Designing a nanobody against acylphosphatase

The target is an acylphosphatase from the PVC group of bacteria: MKLCRSAVNRYKHEMVSEEMKRLHIVFSGRVQGVGFRYAICQIAEPFDVTGFVRNLWDGDVEIVAEGAQQVLADFLIAVRDSRLARYVTGEQLSWGSAAGEYNEFGIAY

The starting nanobody, numbered sequentially along its chain: QVQLVESGGGLVQAGGSLRLSCAASGSVSSSDSMGWYRQAPGKQRELVAAINGRGSTWYADSVKGRFTLSRDNAKNTVYLQMNSLKPEDTAVYYCNVLAYSKYWGQGTQVTVSS

The two are predicted to dock like this:
């Protein structure tokens, strides 16, 4: 197999060069006043993501997260597999390129 | 490029325990978040546990309280302790680097008999 250890370092740019993405999520439902934002921050901790979660004036919760595409996809799975799912009646998702705007993940207002 | 070698799988009876190991080599740093995935026949691969470089962990609800993920950065190895195993835990288990999950090892088979 050509993927032995002596050849691995010449292909590392494919791993390191994976483009940073931005995931934008708006959750609808009974998502404010139930500890939703705190739980999102706890879920985000083991993932290498930056961004924020905040309440919107219309009762929805907004998440913006930046990171590698697969990390963001796994973060979203973790959110959907959490106890928060019982509060959610709708979600809107969009993907984009990361702007590099954040250095941590936290609650915004 | 990353190489991942999973080990520690086997056949156990329900209620039993197994400890999986994942040795990572190549372009992997101790600050990279690592995860364990599983794939049962005919199903999509699912993330079951993740750990960041600081040791913070996440677990899927289906395994929470039964599985414990830890890492040994000196050996570039992560471990999944699986207790109270159930037949529905039967799958091939894979580890990967969360940021670079395009490359997969052979996995390790876990079979839990009732």
């Amino acid at each position: 197999m050509k993927l032995c250890r002596s050849a691995v370092n010449r292909y590392k740019h494919e791993m390191v060069s994976e483009e940073m993405k931005r995931l934008h999520i708006v959750f609808s439902g009974r998502v404010q006043g139930v500890g939703f934002r705190y739980a999102i921050c706890q879920i985000a901790e083991p993932f290498d993501v930056t961004g924020f979660v905040r309440n919107l004036w219309d009762g929805d919760v907004e998440i913006v997260a930046e990171g590698a595409q697969q990390v963001l996809a796994d973060f979203l799975i973790a959110v959907r597999d959490s106890r928060l799912a019982r509060y959610v009646t709708g979600e809107q998702l969009s993907w984009g390129s990361a702007a590099g705007e954040y250095n941590e993940f936290g609650i915004a207002y | 490029q990353v190489q991942l070698v999973e080990s520690g799988g086997g056949l156990v009876q329900a209620g039993g325990s197994l400890r999986l190991s994942c040795a990572a080599s190549g372009s992997v740093s101790s600050s990279d978040s690592m995860g364990w995935y599983r794939q049962a026949p005919g199903k999509q691969r699912e993330l079951v546990a993740a750990i960041n470089g600081r040791g913070s962990t996440w677990y899927a609800d289906s395994v929470k309280g039964r599985f414990t993920l830890s890492r040994d950065n000196a050996k570039n190895t992560v471990y999944l302790q699986m207790n109270s195993l159930k037949p529905e835990d039967t799958a091939v288990y894979y580890c990967n680097v969360l940021a670079y999950s395009k490359y997969w090892g052979q996995g390790t088979q876990v079979t839990v008999s009732s």

All structures and effects described here are model predictions, and none has been tested experimentally.

1. The nanobody's G26 in CDR1 has no steady target contact, while D32 in CDR1 and S101 in CDR3 only graze target D48 and Q70, respectively. What does G26A/D32N/S101D do? Result: Predicted binding is weaker, and the starting design remains the reference. The variant has no reliable pose, and the loss cannot be assigned to any one replacement.

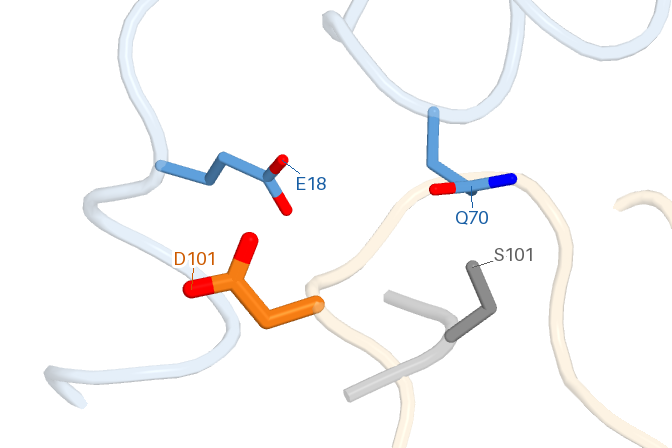
S101D overlaid on the reference pose near target E18 and Q70, with the old side chain gray, the new one orange and target residues blue. Throughout, dashed lines are the polar contacts of just the one model drawn; the text counts only contacts that most of the models share.

2. N52 in CDR2 hydrogen-bonds to the backbone of target E45 and rests against target P46. How does N52D fare? Result: It is predicted to destabilize the complex and is dropped. No dependable binding mode emerges. Aspartate lacks asparagine's donor group and brings negative charge toward an acidic patch, either of which could explain the loss.

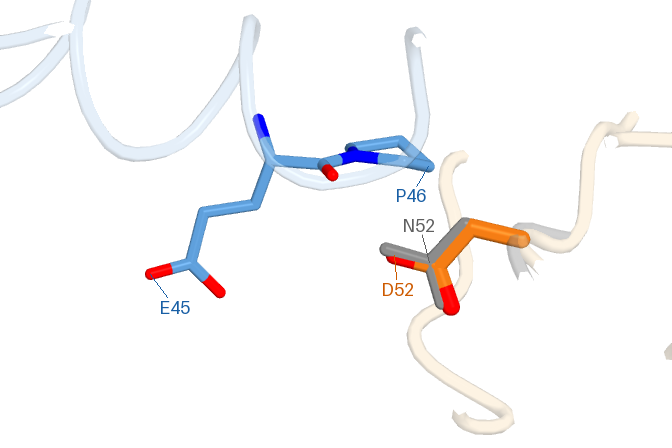
N52D overlaid on the reference pose beside target E45 and P46.

3. S33 in CDR1 forms hydrogen bonds with target D48 and the backbone of target P46. What follows from S33N? Result: Predicted affinity decreases, so S33 stays. The nanobody's placement becomes uncertain. Asparagine is also polar, but its longer side chain probably cannot reproduce the geometry of a short hydroxyl against this target loop.

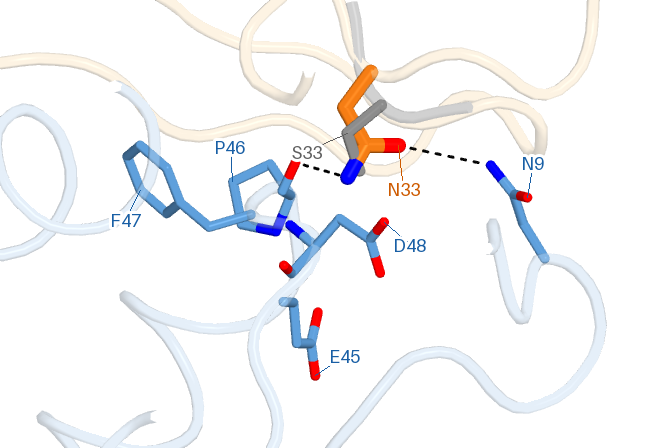
S33N with the target's P46, F47 and D48.

4. S27 in CDR1 lightly brushes target K12. What is the effect of S27Y? Result: The replacement is predicted to stabilize the complex, and this variant becomes the reference. Y27 has no persistent contact with the target, so its contacts do not explain the gain.

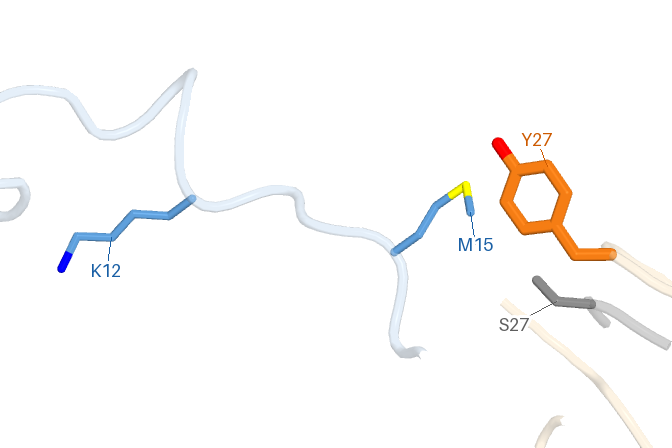
S27Y with target K12 and M15.

5. In the reference, T57 in CDR2 grazes target P46, and A99 in CDR3 grazes target E18 and V71. Binder S101 now hydrogen-bonds to target E18 through backbone and side chain and packs against target Q70. What happens with T57A/A99H/S101G? Result: Predicted binding is much weaker, and the set is discarded. The model finds no convincing pose. Losing the serine hydroxyl or crowding position 99 could contribute, but this trial cannot separate the causes.

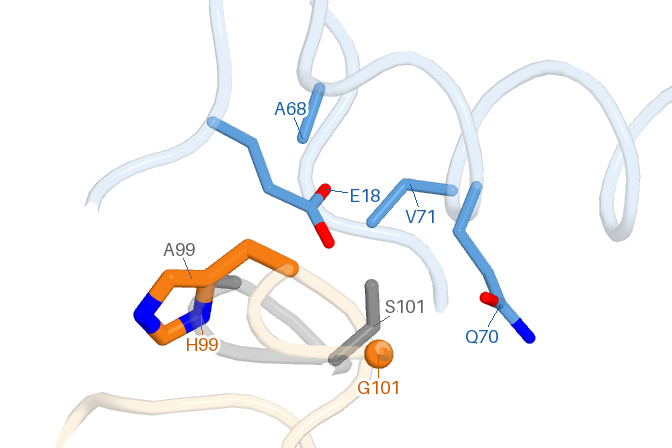
A99H/S101G overlaid on the reference pose near target E18, Q70 and V71.

6. Binder S33 bonds to target P46 and D48, and binder N52 to the backbone of target E45. W58 in CDR2 lies against target P46, F47 and A78. How does S33T/N52I/W58Y compare with the reference? Result: Predicted affinity decreases sharply, and the reference stands. The pose is unresolved. Isoleucine cannot make N52's side-chain hydrogen bond, a plausible cost, though the simultaneous replacements leave this uncertain.

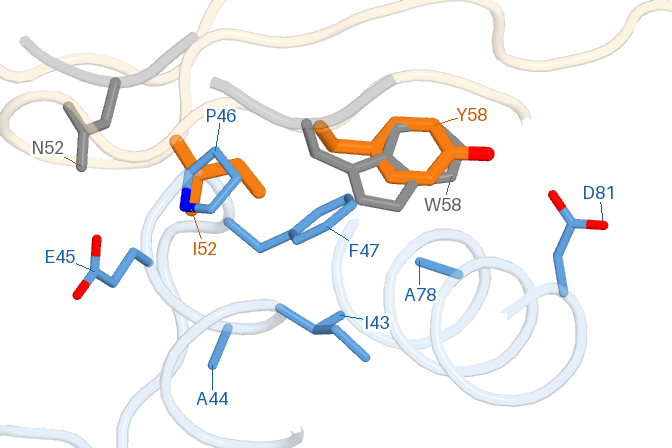
N52I/W58Y overlaid on the reference pose near target E45, P46, F47 and A78.

7. R54 in CDR2 makes only glancing contact with target E45. What does R54I do? Result: It is predicted to destabilize the complex greatly, so R54 is retained. No reliable pose is found. So faint a contact hardly explains the size of the loss, although arginine's positive charge may complement this acidic surface from a distance.

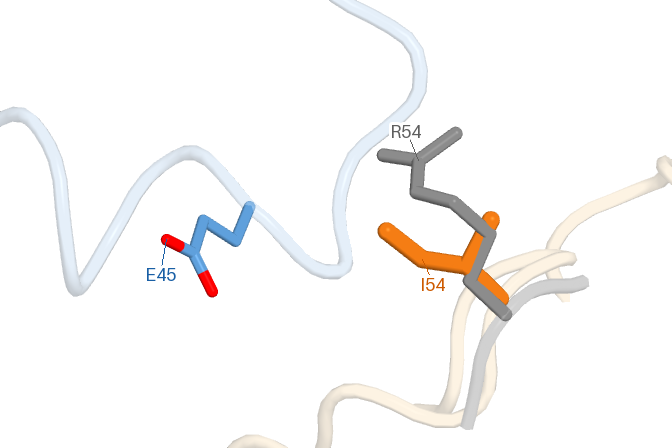
R54I overlaid on the reference pose beside target E45.

8. Binder W58 covers the nonpolar patch formed by target P46, F47 and A78. What is the effect of W58Y alone? Result: Predicted binding is much stronger, making this the new reference. Y58 packs against the same residues, so the gain may reflect a better fit of the smaller aromatic ring. The loss in trial 6 therefore probably involves its other replacements.

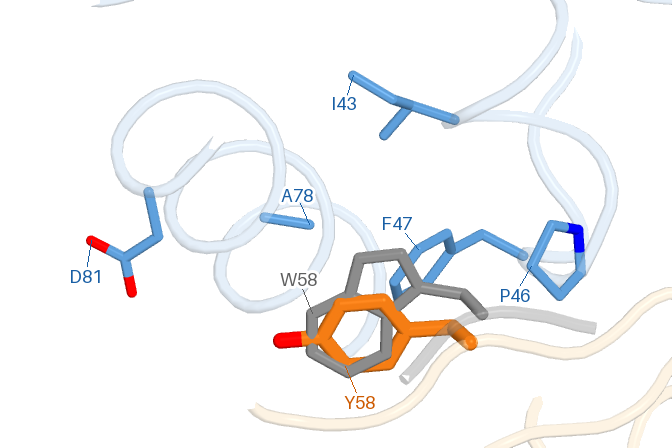
W58Y with target P46, F47 and A78.

9. Y100 in CDR3 rests on target M15 and V16. How does Y100R fare? Result: Predicted affinity decreases, and the reference is unchanged. R100 lies against target E18 instead, and the pose shifts. Framework residue Y37 loses its hydrogen bond to target Q70 and its packing on target Q70 and D74. The new contact apparently fails to make up for those lost in this setting.

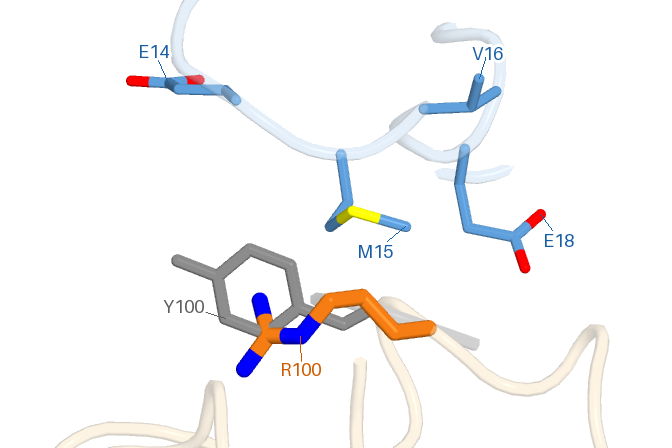
Y100R with target M15, V16 and E18.

10. Binder S33 hydrogen-bonds to target P46 and D48, binder T57 skims target P46, and binder S101 engages target E18 and Q70. What comes of S33Y/T57L/S101I? Result: The combination is predicted to destabilize the complex severely and is not kept. It has no trustworthy pose. Tyrosine may be too bulky at position 33, and isoleucine removes the hydroxyl at 101, but neither effect is isolated.

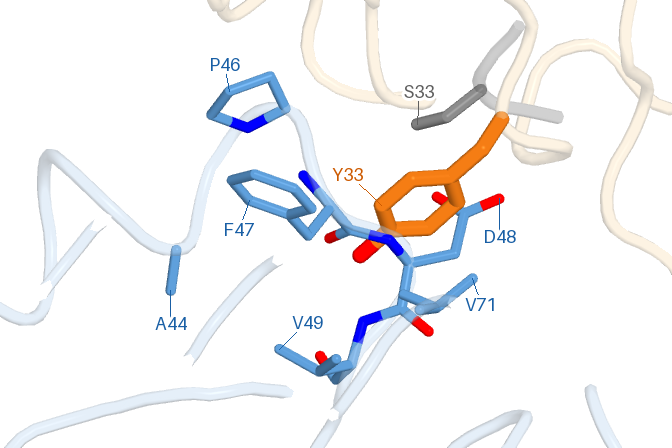
S33Y overlaid on the reference pose near target P46, F47 and D48.

11. Binder Y27 just reaches target M15, while binder S33 bonds to target P46 and D48 and binder S101 to target E18. What does Y27L/S33R/S101P do? Result: Predicted binding is far weaker, so the reference holds. The model cannot place the nanobody with confidence. Arginine could in principle pair with target D48 but may not fit, and proline has neither a hydroxyl nor a backbone NH. Their separate costs, and that of Y27L, are unknown.

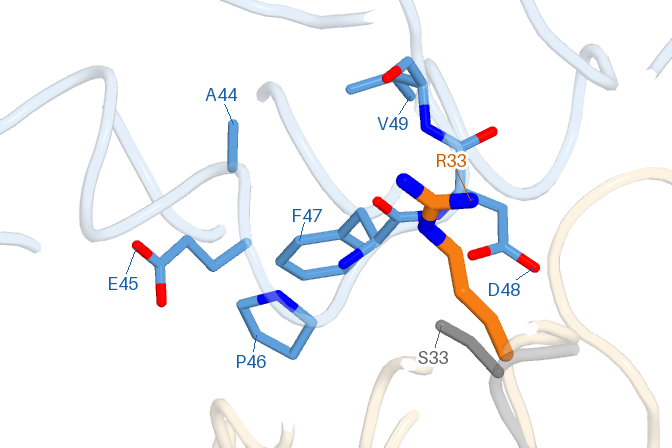
S33R overlaid on the reference pose near target E45, P46 and D48.

12. The ring of binder Y100 lies on target M15 and V16. What happens with Y100N? Result: Predicted affinity decreases, and Y100 stays. N100 only grazes target M15, and the pose moves. Binder S56 gains packing on target E45, but binder Y37 loses the same contacts as in trial 9. Together, these trials suggest that the ring helps hold this reference's orientation.

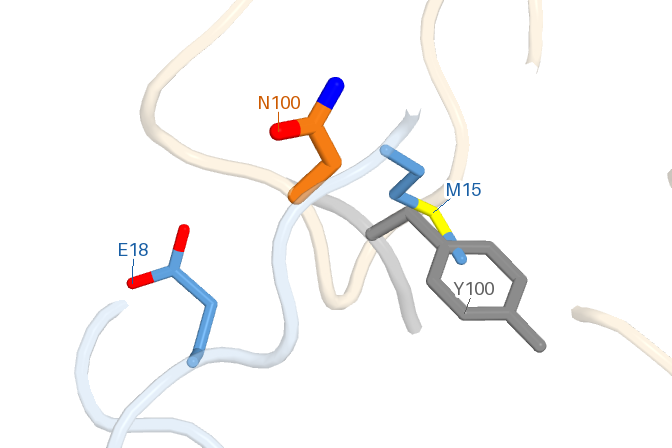
Y100N with target M15 and E18, the earlier binder overlaid on the new pose.

13. Binder A99 makes faint contact with target E18 and D48. What is the effect of A99H alone? Result: It is predicted to destabilize the complex markedly and is rejected. No dependable pose remains, perhaps because there is too little room for a ring. This replacement could by itself account for the loss in trial 5.

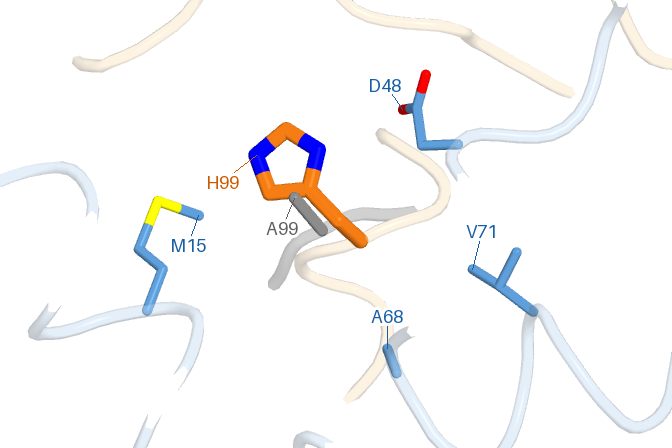
A99H with target M15, D48, A68 and V71.

14. S56 in CDR2 hydrogen-bonds to target E45. In CDR3, L98 packs against target F47 and V71, and Y100 against target M15 and V16. How does S56A/L98P/Y100R fare? Result: Predicted binding is stronger, and all three replacements enter the reference. In a shifted pose, A56 grazes target E45 and P46, P98 rests on target Q70 and V71, and R100 has no steady contact. Binder A50 gains packing on target F47, and binder A99 on target D48, while binder Y37 and W104 lose their hold on target Q70. Proline may reshape CDR3 favorably, but no replacement can be credited alone. Since Y100R was unfavorable by itself, either its effect depends on context or the others outweigh it.

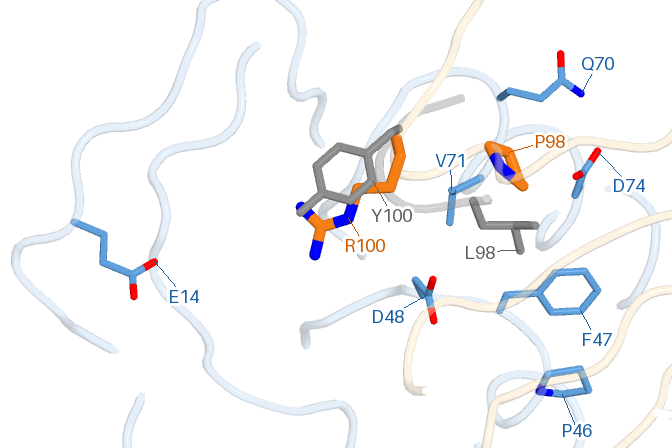
L98P/Y100R with target F47, D48, Q70 and V71.

15. Binder S33 still hydrogen-bonds to target D48 and the backbone of target P46. What does S33T do on its own? Result: Predicted affinity is essentially unchanged, and the reference keeps S33. T33 preserves the hydrogen bonds, while binder A56 gains packing on target E45 and P46 and binder A50 loses it on target F47. A short hydroxyl side chain seems to be what matters. This leaves N52I as the likeliest cause in trial 6, although the background differs.

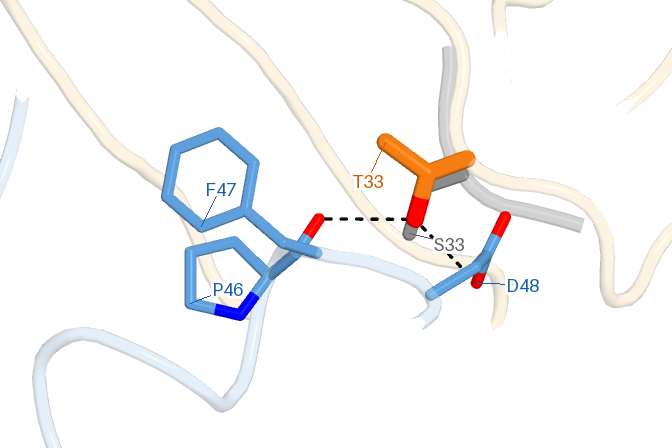
S33T with target P46, F47 and D48.

16. S31 in CDR1 brushes target D48, binder S33 bonds to target P46 and D48, and binder Y58 covers target P46, F47 and A78. What follows from S31G/S33A/Y58L? Result: Predicted affinity decreases steeply, and the set is dropped. The pose is uncertain. Removing the hydroxyl at 33 and the aromatic ring at 58 could each contribute, but their shares cannot be separated.

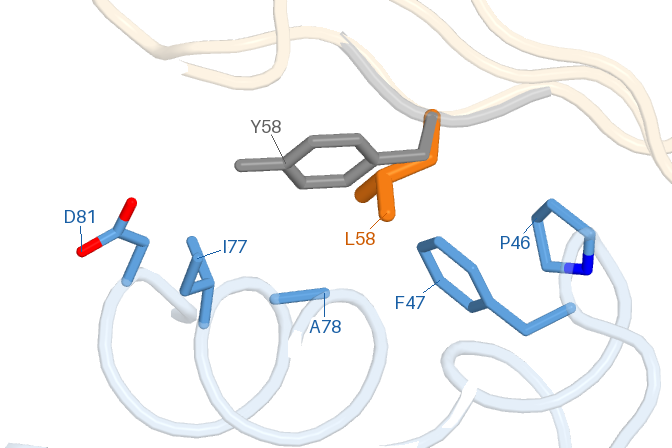
Y58L overlaid on the reference pose near target P46, F47 and A78.

The best design is the reference from trial 14, carrying S27Y/S56A/W58Y/L98P/Y100R. It has a confidently modelled interface and much stronger predicted binding than the start.

Its sequence is: QVQLVESGGGLVQAGGSLRLSCAASGYVSSSDSMGWYRQAPGKQRELVAAINGRGATYYADSVKGRFTLSRDNAKNTVYLQMNSLKPEDTAVYYCNVPARSKYWGQGTQVTVSS

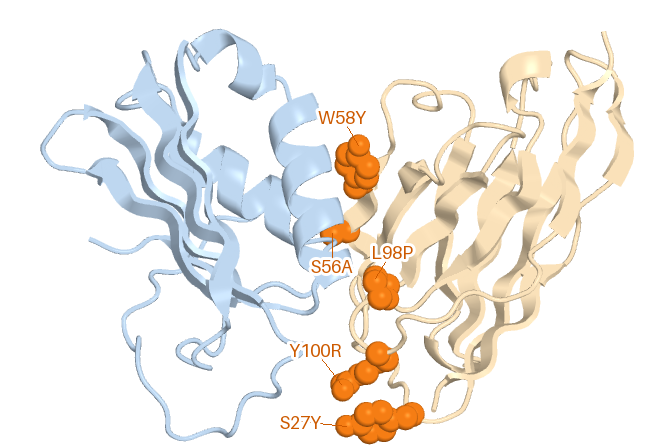
The final complex, with the target pale blue, the binder pale orange and side chains that differ from the start as orange spheres.

The predictions favor a binder that combines short polar side chains with nonpolar packing around the target's E45 to D48 stretch. Binder position 33 suits serine or threonine, bonding to target P46 and D48, and position 52 suits asparagine, bonding to the backbone of target E45. At binder position 58, tyrosine is strongly preferred to tryptophan over target P46, F47 and A78. Binder L47 and A50 also cover target F47, while framework Y37 bonds to D74 on a target helix. In CDR3, P98 rests on target Q70 and V71, with a small A99 against target D48, though P98 is supported only in combination.

The models also favor keeping binder Y27 and R54 despite their sparse contacts. They argue against side chains larger than threonine at binder position 33, aspartate at 52, histidine at 99, and exchanging Y100 for arginine or asparagine without accompanying changes.